A lone tyrosine in a helix is the only aromatic residue at the site considered here, a surface built mostly from charged and aliphatic strand residues. It belongs to the large ribosomal subunit protein eL20 of Methanococcus maripaludis, and the binder was an antibody Fv. All structures and binding outcomes described here were predicted by computation, and none was measured.

Target sequence: MAKIVRIKGEIVGKDEPMVFTKEYNVLKENDALETMYSEIGSKHAVKRANIKVVEISEISVEEIQSPILKKTLEMN

Starting design: VH: QVQLVQSGAEVKKPGASVKVSCKAFGYNFTRYAIHWVRQAPGQGLEWVGYIMGLEGDRRYAQKFQGRVTMTRDTSISTAYMELSRLRSDDTAVYYCARGLPGSVLVLASWGQGTMVTVSS VL: DIQMTQSPSSVSASVGDRVTIACQASQYINNELNWYQQRPGKAPQLLIYKASTLQSGVPSRFSGSGSGTDFTLTINSLQPEDFATYYCQQGLTFPLTFGGGTKLEIK

A model of the two together, with the target as the first chain:
Amino acid sequence: MAKIVRIKGEIVGKDEPMVFTKEYNVLKENDALETMYSEIGSKHAVKRANIKVVEISEISVEEIQSPILKKTLEMN
Amino acid sequence: QVQLVQSGAEVKKPGASVKVSCKAFGYNFTRYAIHWVRQAPGQGLEWVGYIMGLEGDRRYAQKFQGRVTMTRDTSISTAYMELSRLRSDDTAVYYCARGLPGSVLVLASWGQGTMVTVSS
Amino acid sequence: DIQMTQSPSSVSASVGDRVTIACQASQYINNELNWYQQRPGKAPQLLIYKASTLQSGVPSRFSGSGSGTDFTLTINSLQPEDFATYYCQQGLTFPLTFGGGTKLEIK
């Protein structure tokens, strides 16, 4: 039912251009996108138009690179 | 298994436009960006930009801003690059490429290239 | 933009030789350095990414090293199929930028 979605992207239009990778445990891929936009926008003070997506993939639990997400899934 | 197949060679006059296609096979086109890289005869590689299959997000190298347009048609898994107001120094082989899974800035799979010749 | 400088621009070597190719970034890129091989008339092919990780299917005679700004591609015991042009590319940020290439020729 739930899936792990990895999003890779970039933040443009700032003094420090940035490439990022985020991983989310979600029911639907769009939930991962919306969570990513909200998190990146809030943390980096950027608008959606300046957040570009380069890759979206569904990954297995073994492929998770985020330490926080690994720990969260182990607690459940 | 991943295969990118590009449209055929083009000969154009200065001031014209060219549209190169890149059809993807063997993976879910909507999940990955397609990058475009060109190579002038006897020269090195130059990144032109990318377009994301699903979101349509795109970015162009500054040099090409205003002259390049990248589009895609997800129903046929095809990306396009159009370069306008062609000059003789746009003569090059144009490659499309897909990133390595899980890696944004690593180009793992390449199309065969499309020669674009701009001559008077 | 991050400029990439390769040296030498060409090298002549014999089958069985060991060859090293250098790549220098104009600023710190940690380990975000990729290597590509381009045989004559063909598209580039990924050899190494993140400085030292071999792409699947790449023979173990290829190796990469370095971090920061200075990187090296090493080919141990050259084979006939290794005569090609090699490009480094920084993978830290956009725009993607490539070295000028190193042509490896048979002696």
């Amino acid at each position: 039912m739930a899936k792990i979605v990895r999003i890779k992207g970039e933040i443009v239009g700032k003094d420090e251009p940035m490439v990022f990778t985020k991983e989310y445990n979600v029911l639907k891929e769009n939930d991962a996108l919306e969570t990513m936009y909200s998190e990146i926008g809030s943390k980096h003070a950027v608008k959606r138009a300046n957040i570009k997506v380069v890759e979206i993939s569904e990954i297995s639990v073994e492929e998770i690179q985020s330490p926080i997400l690994k720990k969260t899934l182990e607690m459940n | 298994q991943v295969q990118l197949v590009q449209s055929g060679a083009e000969v154009k006059k200065p001031g014209a436009s060219v549209k190169v296609s890149c059809k993807a096979f063997g993976y879910n086109f909507t999940r990955y960006a397609i990058h475009w890289v060109r190579q002038a005869p006897g020269q090195g590689l130059e990144w032109v930009g990318y377009i994301m299959g699903l979101e349509g997000d795109r970015r162009y190298a500054q040099k090409f801003q205003g002259r390049v347009t990248m589009t895609r048609d997800t129903s046929i898994s095809t990306a396009y690059m159009e370069l306008s107001r062609l000059r003789s120094d746009d003569t090059a082989v144009y490659y499309c490429a897909r990133g390595l899974p899980g890696s944004v800035l690593v180009l793992a799979s390449w199309g065969q290239g499309t020669m674009v010749t701009v001559s008077s | 933009d991050i400029q990439m400088t390769q040296s030498p621009s060409s090298v002549s070597a014999s089958v069985g030789d060991r060859v090293t190719i250098a790549c220098q970034a104009s600023q710190y890129i940690n380990n975000e350095l990729n290597w590509y091989q381009q045989r004559p008339g063909k598209a580039p092919q990924l050899l190494i990414y993140k400085a030292s990780t071999l792409q699947s299917g790449v023979p173990s005679r290829f190796s990469g090293s370095g971090s920061g700004t200075d990187f090296t591609l090493t080919i141990n015991s050259l084979q006939p199929e290794d005569f090609a042009t090699y490009y480094c590319q920084q993978g830290l940020t956009f725009p993607l930028t490539f070295g000028g290439g190193t042509k490896l020729e048979i002696k």

Residues are numbered sequentially along each chain, not by an antibody scheme. Each variant was made from, and compared with, the best design so far, called the parent. The first parent was the starting design, which could not be placed reliably on the target.

## Variant 1: heavy-chain G102S

G102S in CDR-H3 left predicted binding as poor as the parent's. Serine added a small hydroxyl side chain and reduced the backbone freedom that glycine allows, but neither design docked convincingly, and the mutation was dropped.

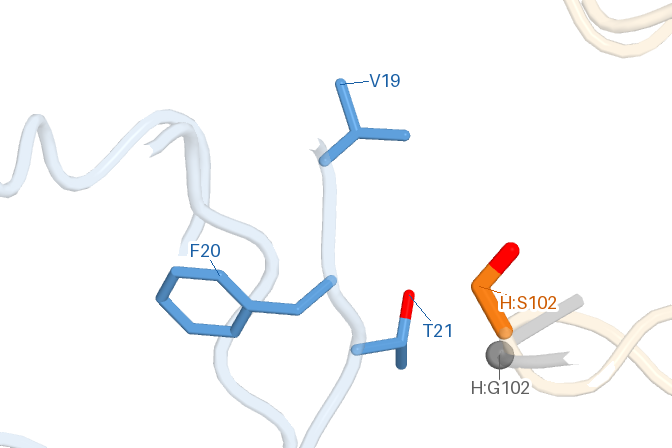
Heavy-chain G102S near target V19, F20 and T21, with the old side chain in gray, the new one in orange and target residues in blue. The close-ups each come from a single predicted structure, whose polar contacts are dashed; the text follows the consensus of the predictions, so the two can differ.

## Variant 2: heavy-chain Y32I

Predicted binding was no stronger with Y32I in CDR-H1. An aromatic ring gave way to a branched aliphatic side chain, and the Fv still had no settled position. Tyrosine stayed.

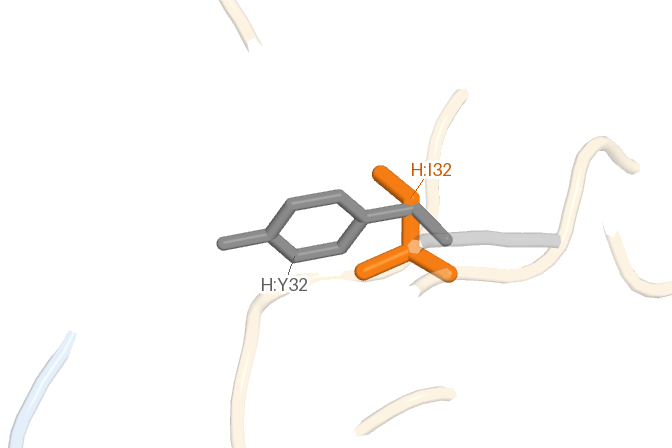
Heavy-chain Y32I, with no target residue near enough to draw.

## Variant 3: heavy-chain R31S/M52F/S103E

R31S/M52F/S103E, one mutation in each heavy-chain CDR, made no difference to predicted binding. The set removed a positive charge, added a ring and introduced a negative charge. With no dependable complex before or after, their separate effects could not be read, and none was kept.

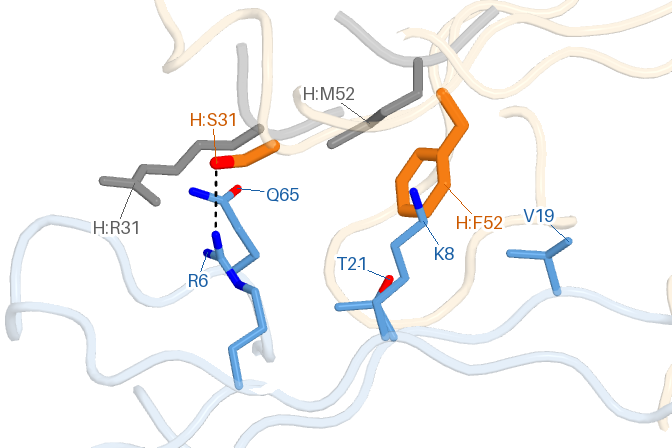
Heavy-chain M52F and R31S with target R6, K8, V19, T21 and Q65.

## Variant 4: heavy-chain D57G

With D57G in CDR-H2, predicted binding remained equally poor. Removing the carboxylate and making the loop more flexible produced no defined interface, so the aspartate was retained.

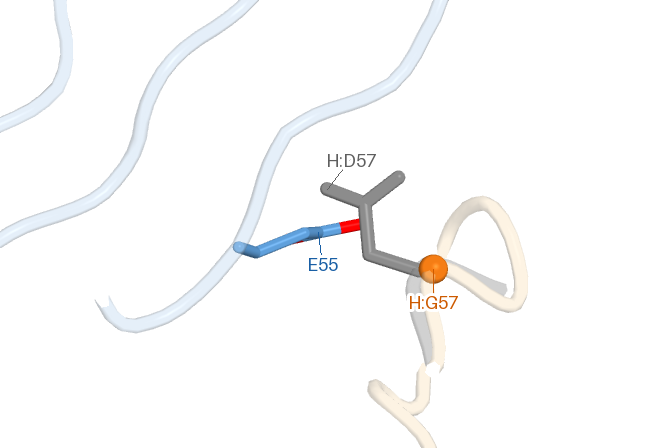
Heavy-chain D57G beside target E55.

## Variant 5: heavy-chain M52W

M52W in CDR-H2 brought no change in predicted binding. Tryptophan offers a broader, stiffer packing surface than methionine, but the placement of the Fv stayed uncertain and the parent stood.

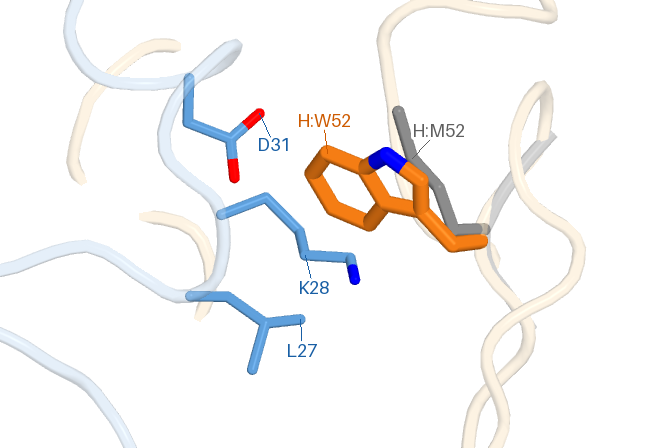
Heavy-chain M52W with target L27, K28 and D31.

## Variant 6: heavy-chain R31I

R31I in CDR-H1 was predicted to bind as poorly as the parent. Trading a long cationic side chain for a compact hydrophobic one yielded no trustworthy contacts, and arginine remained.

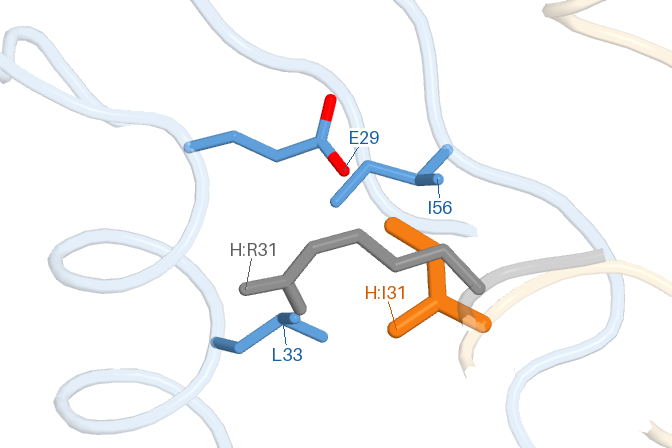
Heavy-chain R31I near target E29, L33 and I56.

## Variant 7: heavy-chain V104D

Predicted binding was about the same after V104D in CDR-H3. The mutation put a charge at a hydrophobic loop position without resolving where the Fv sat, and it was not carried forward.

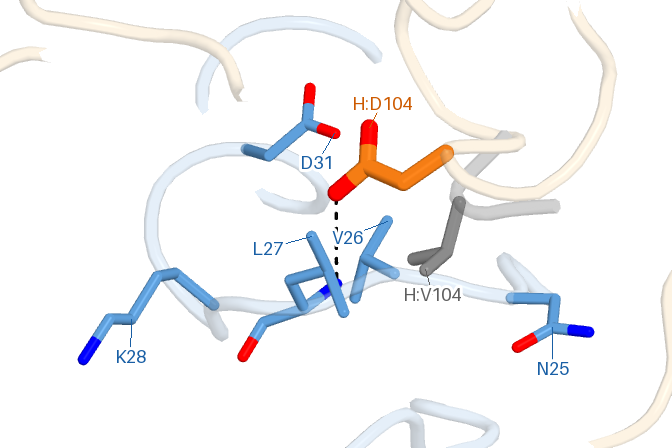
Heavy-chain V104D with target N25, V26, L27, K28 and D31.

## Variant 8: heavy-chain A33Y

A33Y in CDR-H1 left predicted binding at the same low level. A methyl group became a bulky phenol, but neither model was reliable enough to show how that bulk was accommodated. Alanine was kept.

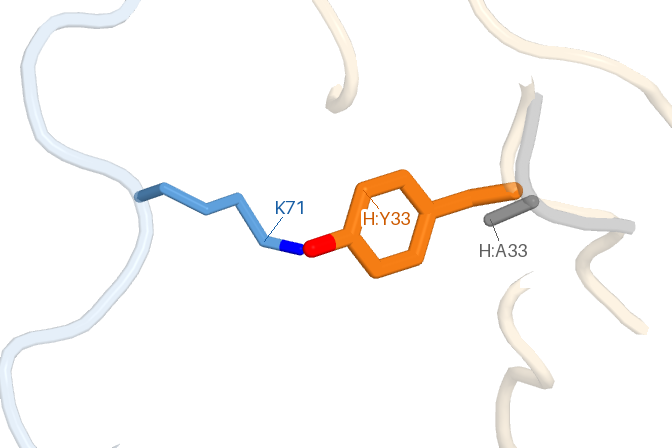
Heavy-chain A33Y beside target K71.

## Variant 9: heavy-chain Y50W

Y50W in CDR-H2 made predicted binding neither stronger nor weaker. The position stayed aromatic, losing its hydroxyl and gaining a larger ring system. Docking remained ambiguous, and the mutation was set aside.

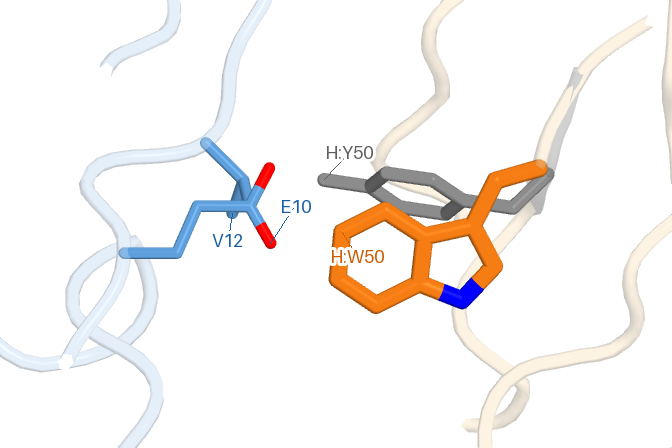
Heavy-chain Y50W near target E10 and V12.

## Variant 10: heavy-chain Y32H/Y50W/G102S

The combination Y32H/Y50W/G102S did not shift predicted binding. Y50W and G102S had each done nothing alone, and joining them to a smaller, more polar ring in CDR-H1 still gave no credible complex. The parent was unchanged.

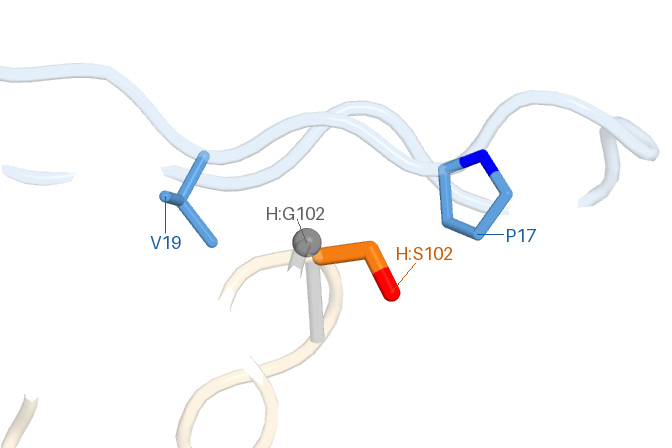
Heavy-chain G102S with target P17 and V19.

## Variant 11: heavy-chain Y50W/M52F/S103I

Predicted binding stayed just as weak with Y50W/M52F/S103I. More aromatic bulk in CDR-H2 and a hydrophobic residue in CDR-H3 failed to anchor the Fv, suggesting that extra nonpolar surface at these positions was not enough. The set was discarded.

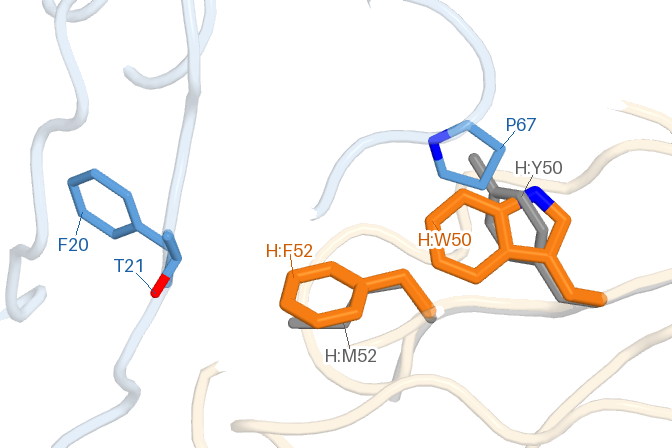
Heavy-chain M52F and Y50W with target F20, T21 and P67.

## Variant 12: heavy-chain H35Q

H35Q, at the end of CDR-H1, made predicted binding far stronger, and this variant became the parent. The Fv now adopted a well-defined position on the target, yet heavy-chain Q35 itself only grazed target V54.

So slight a contact did not explain so large a gain. Glutamine is more flexible than histidine and presents its hydrogen-bonding groups differently, so it may have let the neighbouring loops settle into a shape that fitted the target's strands.

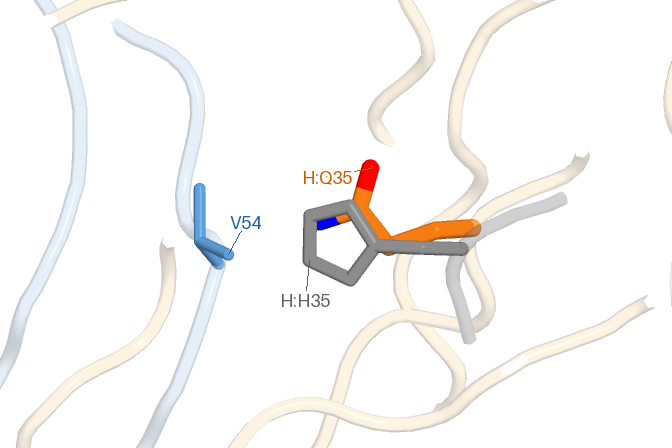
Heavy-chain H35Q beside target V54.

## Variant 13: heavy-chain G102S

On the parent carrying heavy-chain Q35, G102S made predicted binding far weaker. The backbone of heavy-chain G102 had hydrogen-bonded to target K8 and E55, and with serine the whole complex lost its definition. A side chain may have disturbed the close approach of CDR-H3 in this particular sequence background, though no dependable structure remained to confirm that. The mutation was rejected.

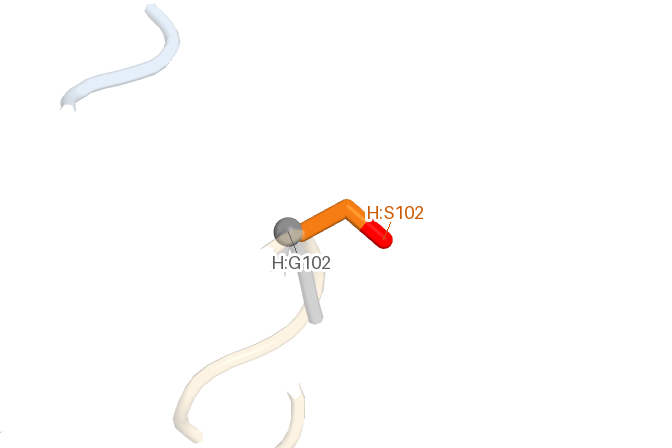
Heavy-chain G102S, with no target residue within drawing range.

## Variant 14: heavy-chain E55N/R58T/G102S

Predicted binding was stronger with E55N/R58T/G102S, and all three mutations passed into the parent. In CDR-H2, heavy-chain E55 had only brushed target L33 and Y37, whereas N55 hydrogen-bonded to Y37, the helical tyrosine. A shorter, neutral amide plausibly suited this partly hydrophobic patch better than a carboxylate. Heavy-chain position 58 made only glancing contact with target K52, whether arginine or threonine.

In CDR-H3, heavy-chain S102 kept the backbone hydrogen bond to target E55, no longer showed the one to K8, and gained a hydrogen bond to R6. Packing against target I56 also passed from heavy-chain M52 to heavy-chain L54.

The serine that had been so damaging alone was therefore acceptable alongside the CDR-H2 mutations, perhaps because they adjusted how the Fv was seated. No single mutation could be credited with the gain.

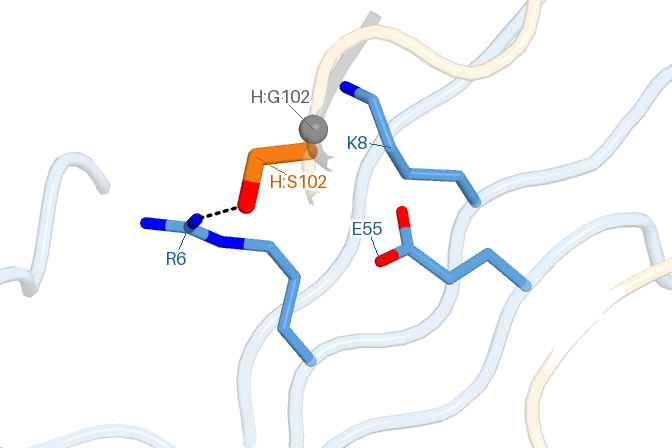
Heavy-chain G102S among target R6, K8 and E55.

## Variant 15: heavy-chain T30L/A33F/S103E

T30L/A33F/S103E gave far weaker predicted binding and was not kept. In the parent, heavy-chain A33 had packed against target V54 and hydrogen-bonded to it backbone to backbone. The other positions were peripheral, with heavy-chain T30 just reaching target I56 and heavy-chain S103 skimming target K8 and E55.

The variant no longer docked reliably. A phenyl ring at position 33 could have pushed the paired backbones apart, and a glutamate at 103 could have been repelled by target E55. Both are inferences, since none of these mutations was tested alone.

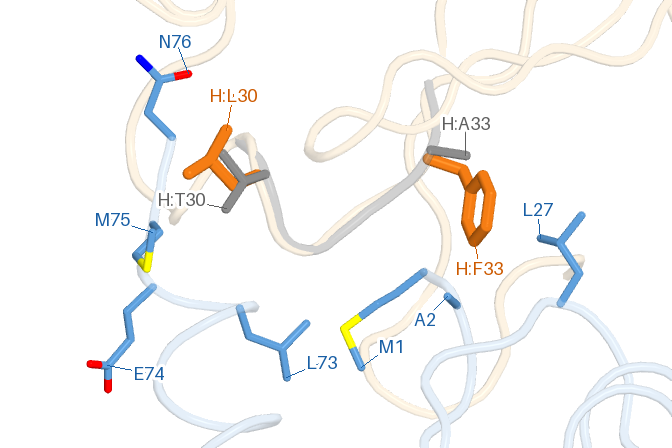
Heavy-chain A33F and T30L with target M1, A2, L27 and L73 through N76.

## Variant 16: heavy-chain R31K/L54M/D57L

Binding was predicted to be far weaker with R31K/L54M/D57L, so the parent stood. Each replaced residue had been engaged with the target. Heavy-chain R31 had formed a salt bridge with target E29 while packing against target I56 and hydrogen-bonding to it through the main chain. Heavy-chain L54 had also rested on I56, and heavy-chain D57 had lain against target K52 and hydrogen-bonded to the backbone of target V53.

No clear binding mode survived. D57L was the sharpest chemical change, since a leucine side chain cannot accept a hydrogen bond. Lysine and methionine also alter reach and shape, however, so the loss could not be assigned to one position.

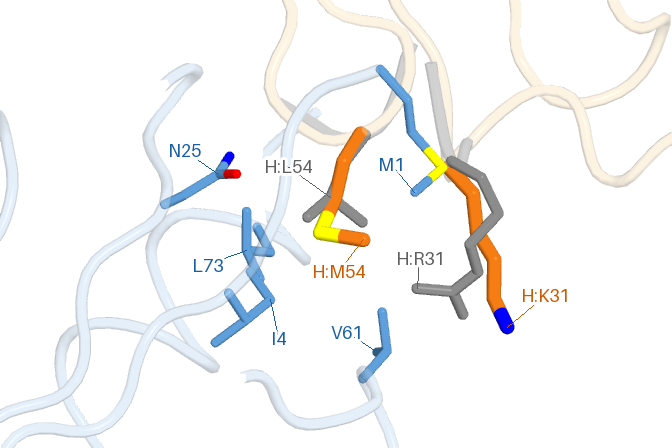
Heavy-chain L54M and R31K with target M1, I4, N25, V61 and L73.

## Variant 17: heavy-chain S103L

S103L in CDR-H3 led to stronger predicted binding and was carried forward. The serine had made only marginal contact with target K8 and E55, and the leucine had no consistent target contact at all, so direct interactions did not account for the result. Leucine may instead have steadied the loop between heavy-chain S102 and V104, both of which met the target.

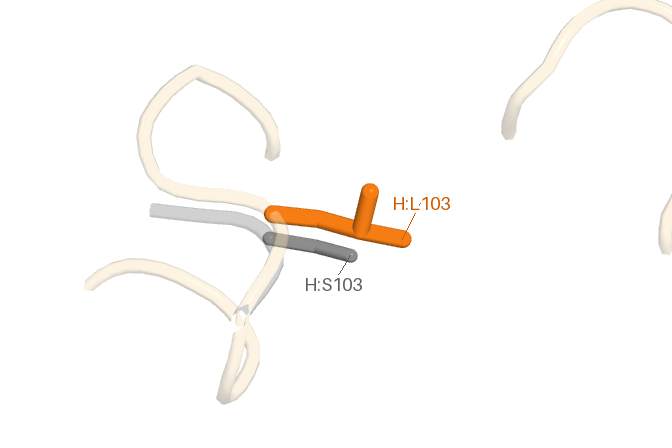
Heavy-chain S103L, with no target residue close enough to show.

## The best design and what the target favors

Variant 17 was the best overall, carrying heavy-chain H35Q/E55N/R58T/G102S/S103L and an unchanged light chain. Its predicted binding was far stronger than the starting design's, and its interface was modelled with confidence.

Final design: VH: QVQLVQSGAEVKKPGASVKVSCKAFGYNFTRYAIQWVRQAPGQGLEWVGYIMGLNGDTRYAQKFQGRVTMTRDTSISTAYMELSRLRSDDTAVYYCARGLPSLVLVLASWGQGTMVTVSS VL: DIQMTQSPSSVSASVGDRVTIACQASQYINNELNWYQQRPGKAPQLLIYKASTLQSGVPSRFSGSGSGTDFTLTINSLQPEDFATYYCQQGLTFPLTFGGGTKLEIK

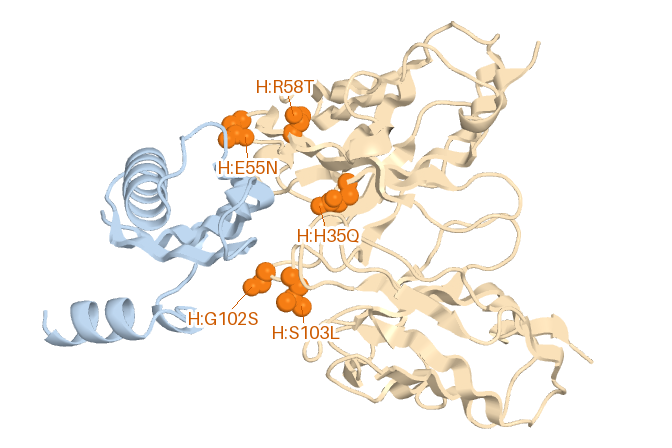
The whole final complex, with the target in pale blue, the binder in pale orange and side chains that differ from the start as orange spheres.

The predictions favored a binder that lay closely along the target strand from K52 to I56. Heavy-chain A33 and R31 paired their backbones with target V54 and I56, respectively. Target V54 was the hub of the packing, surrounded by heavy-chain A33, Y50, M52 and V104 and light-chain F94. Further along, heavy-chain Y32 covered target E55 and heavy-chain L54 covered target I56. This arrangement suggested a small side chain at heavy-chain 33, with aromatic or aliphatic ones around it.

Around that core, the models favored matched polar partners. Heavy-chain R31 and R59 formed salt bridges with target E29 and E10, respectively, and heavy-chain Y50 also hydrogen-bonded to E10. Heavy-chain D57 bonded to the backbone of target V53, and the backbone of heavy-chain T58 to target K52. Heavy-chain S102 reached target R6 with its hydroxyl and, in this design, both K8 and E55 with its backbone.

The predictions also favored glutamine at heavy-chain 35 and leucine at 103, each supported by a single mutation despite little or no target contact. Serine at heavy-chain 102 was favored only in company with N55 and T58. The changes to avoid were that serine without those partners, added bulk at heavy-chain 30 and 33 combined with an acid at 103, and the joint replacement of heavy-chain R31, L54 and D57.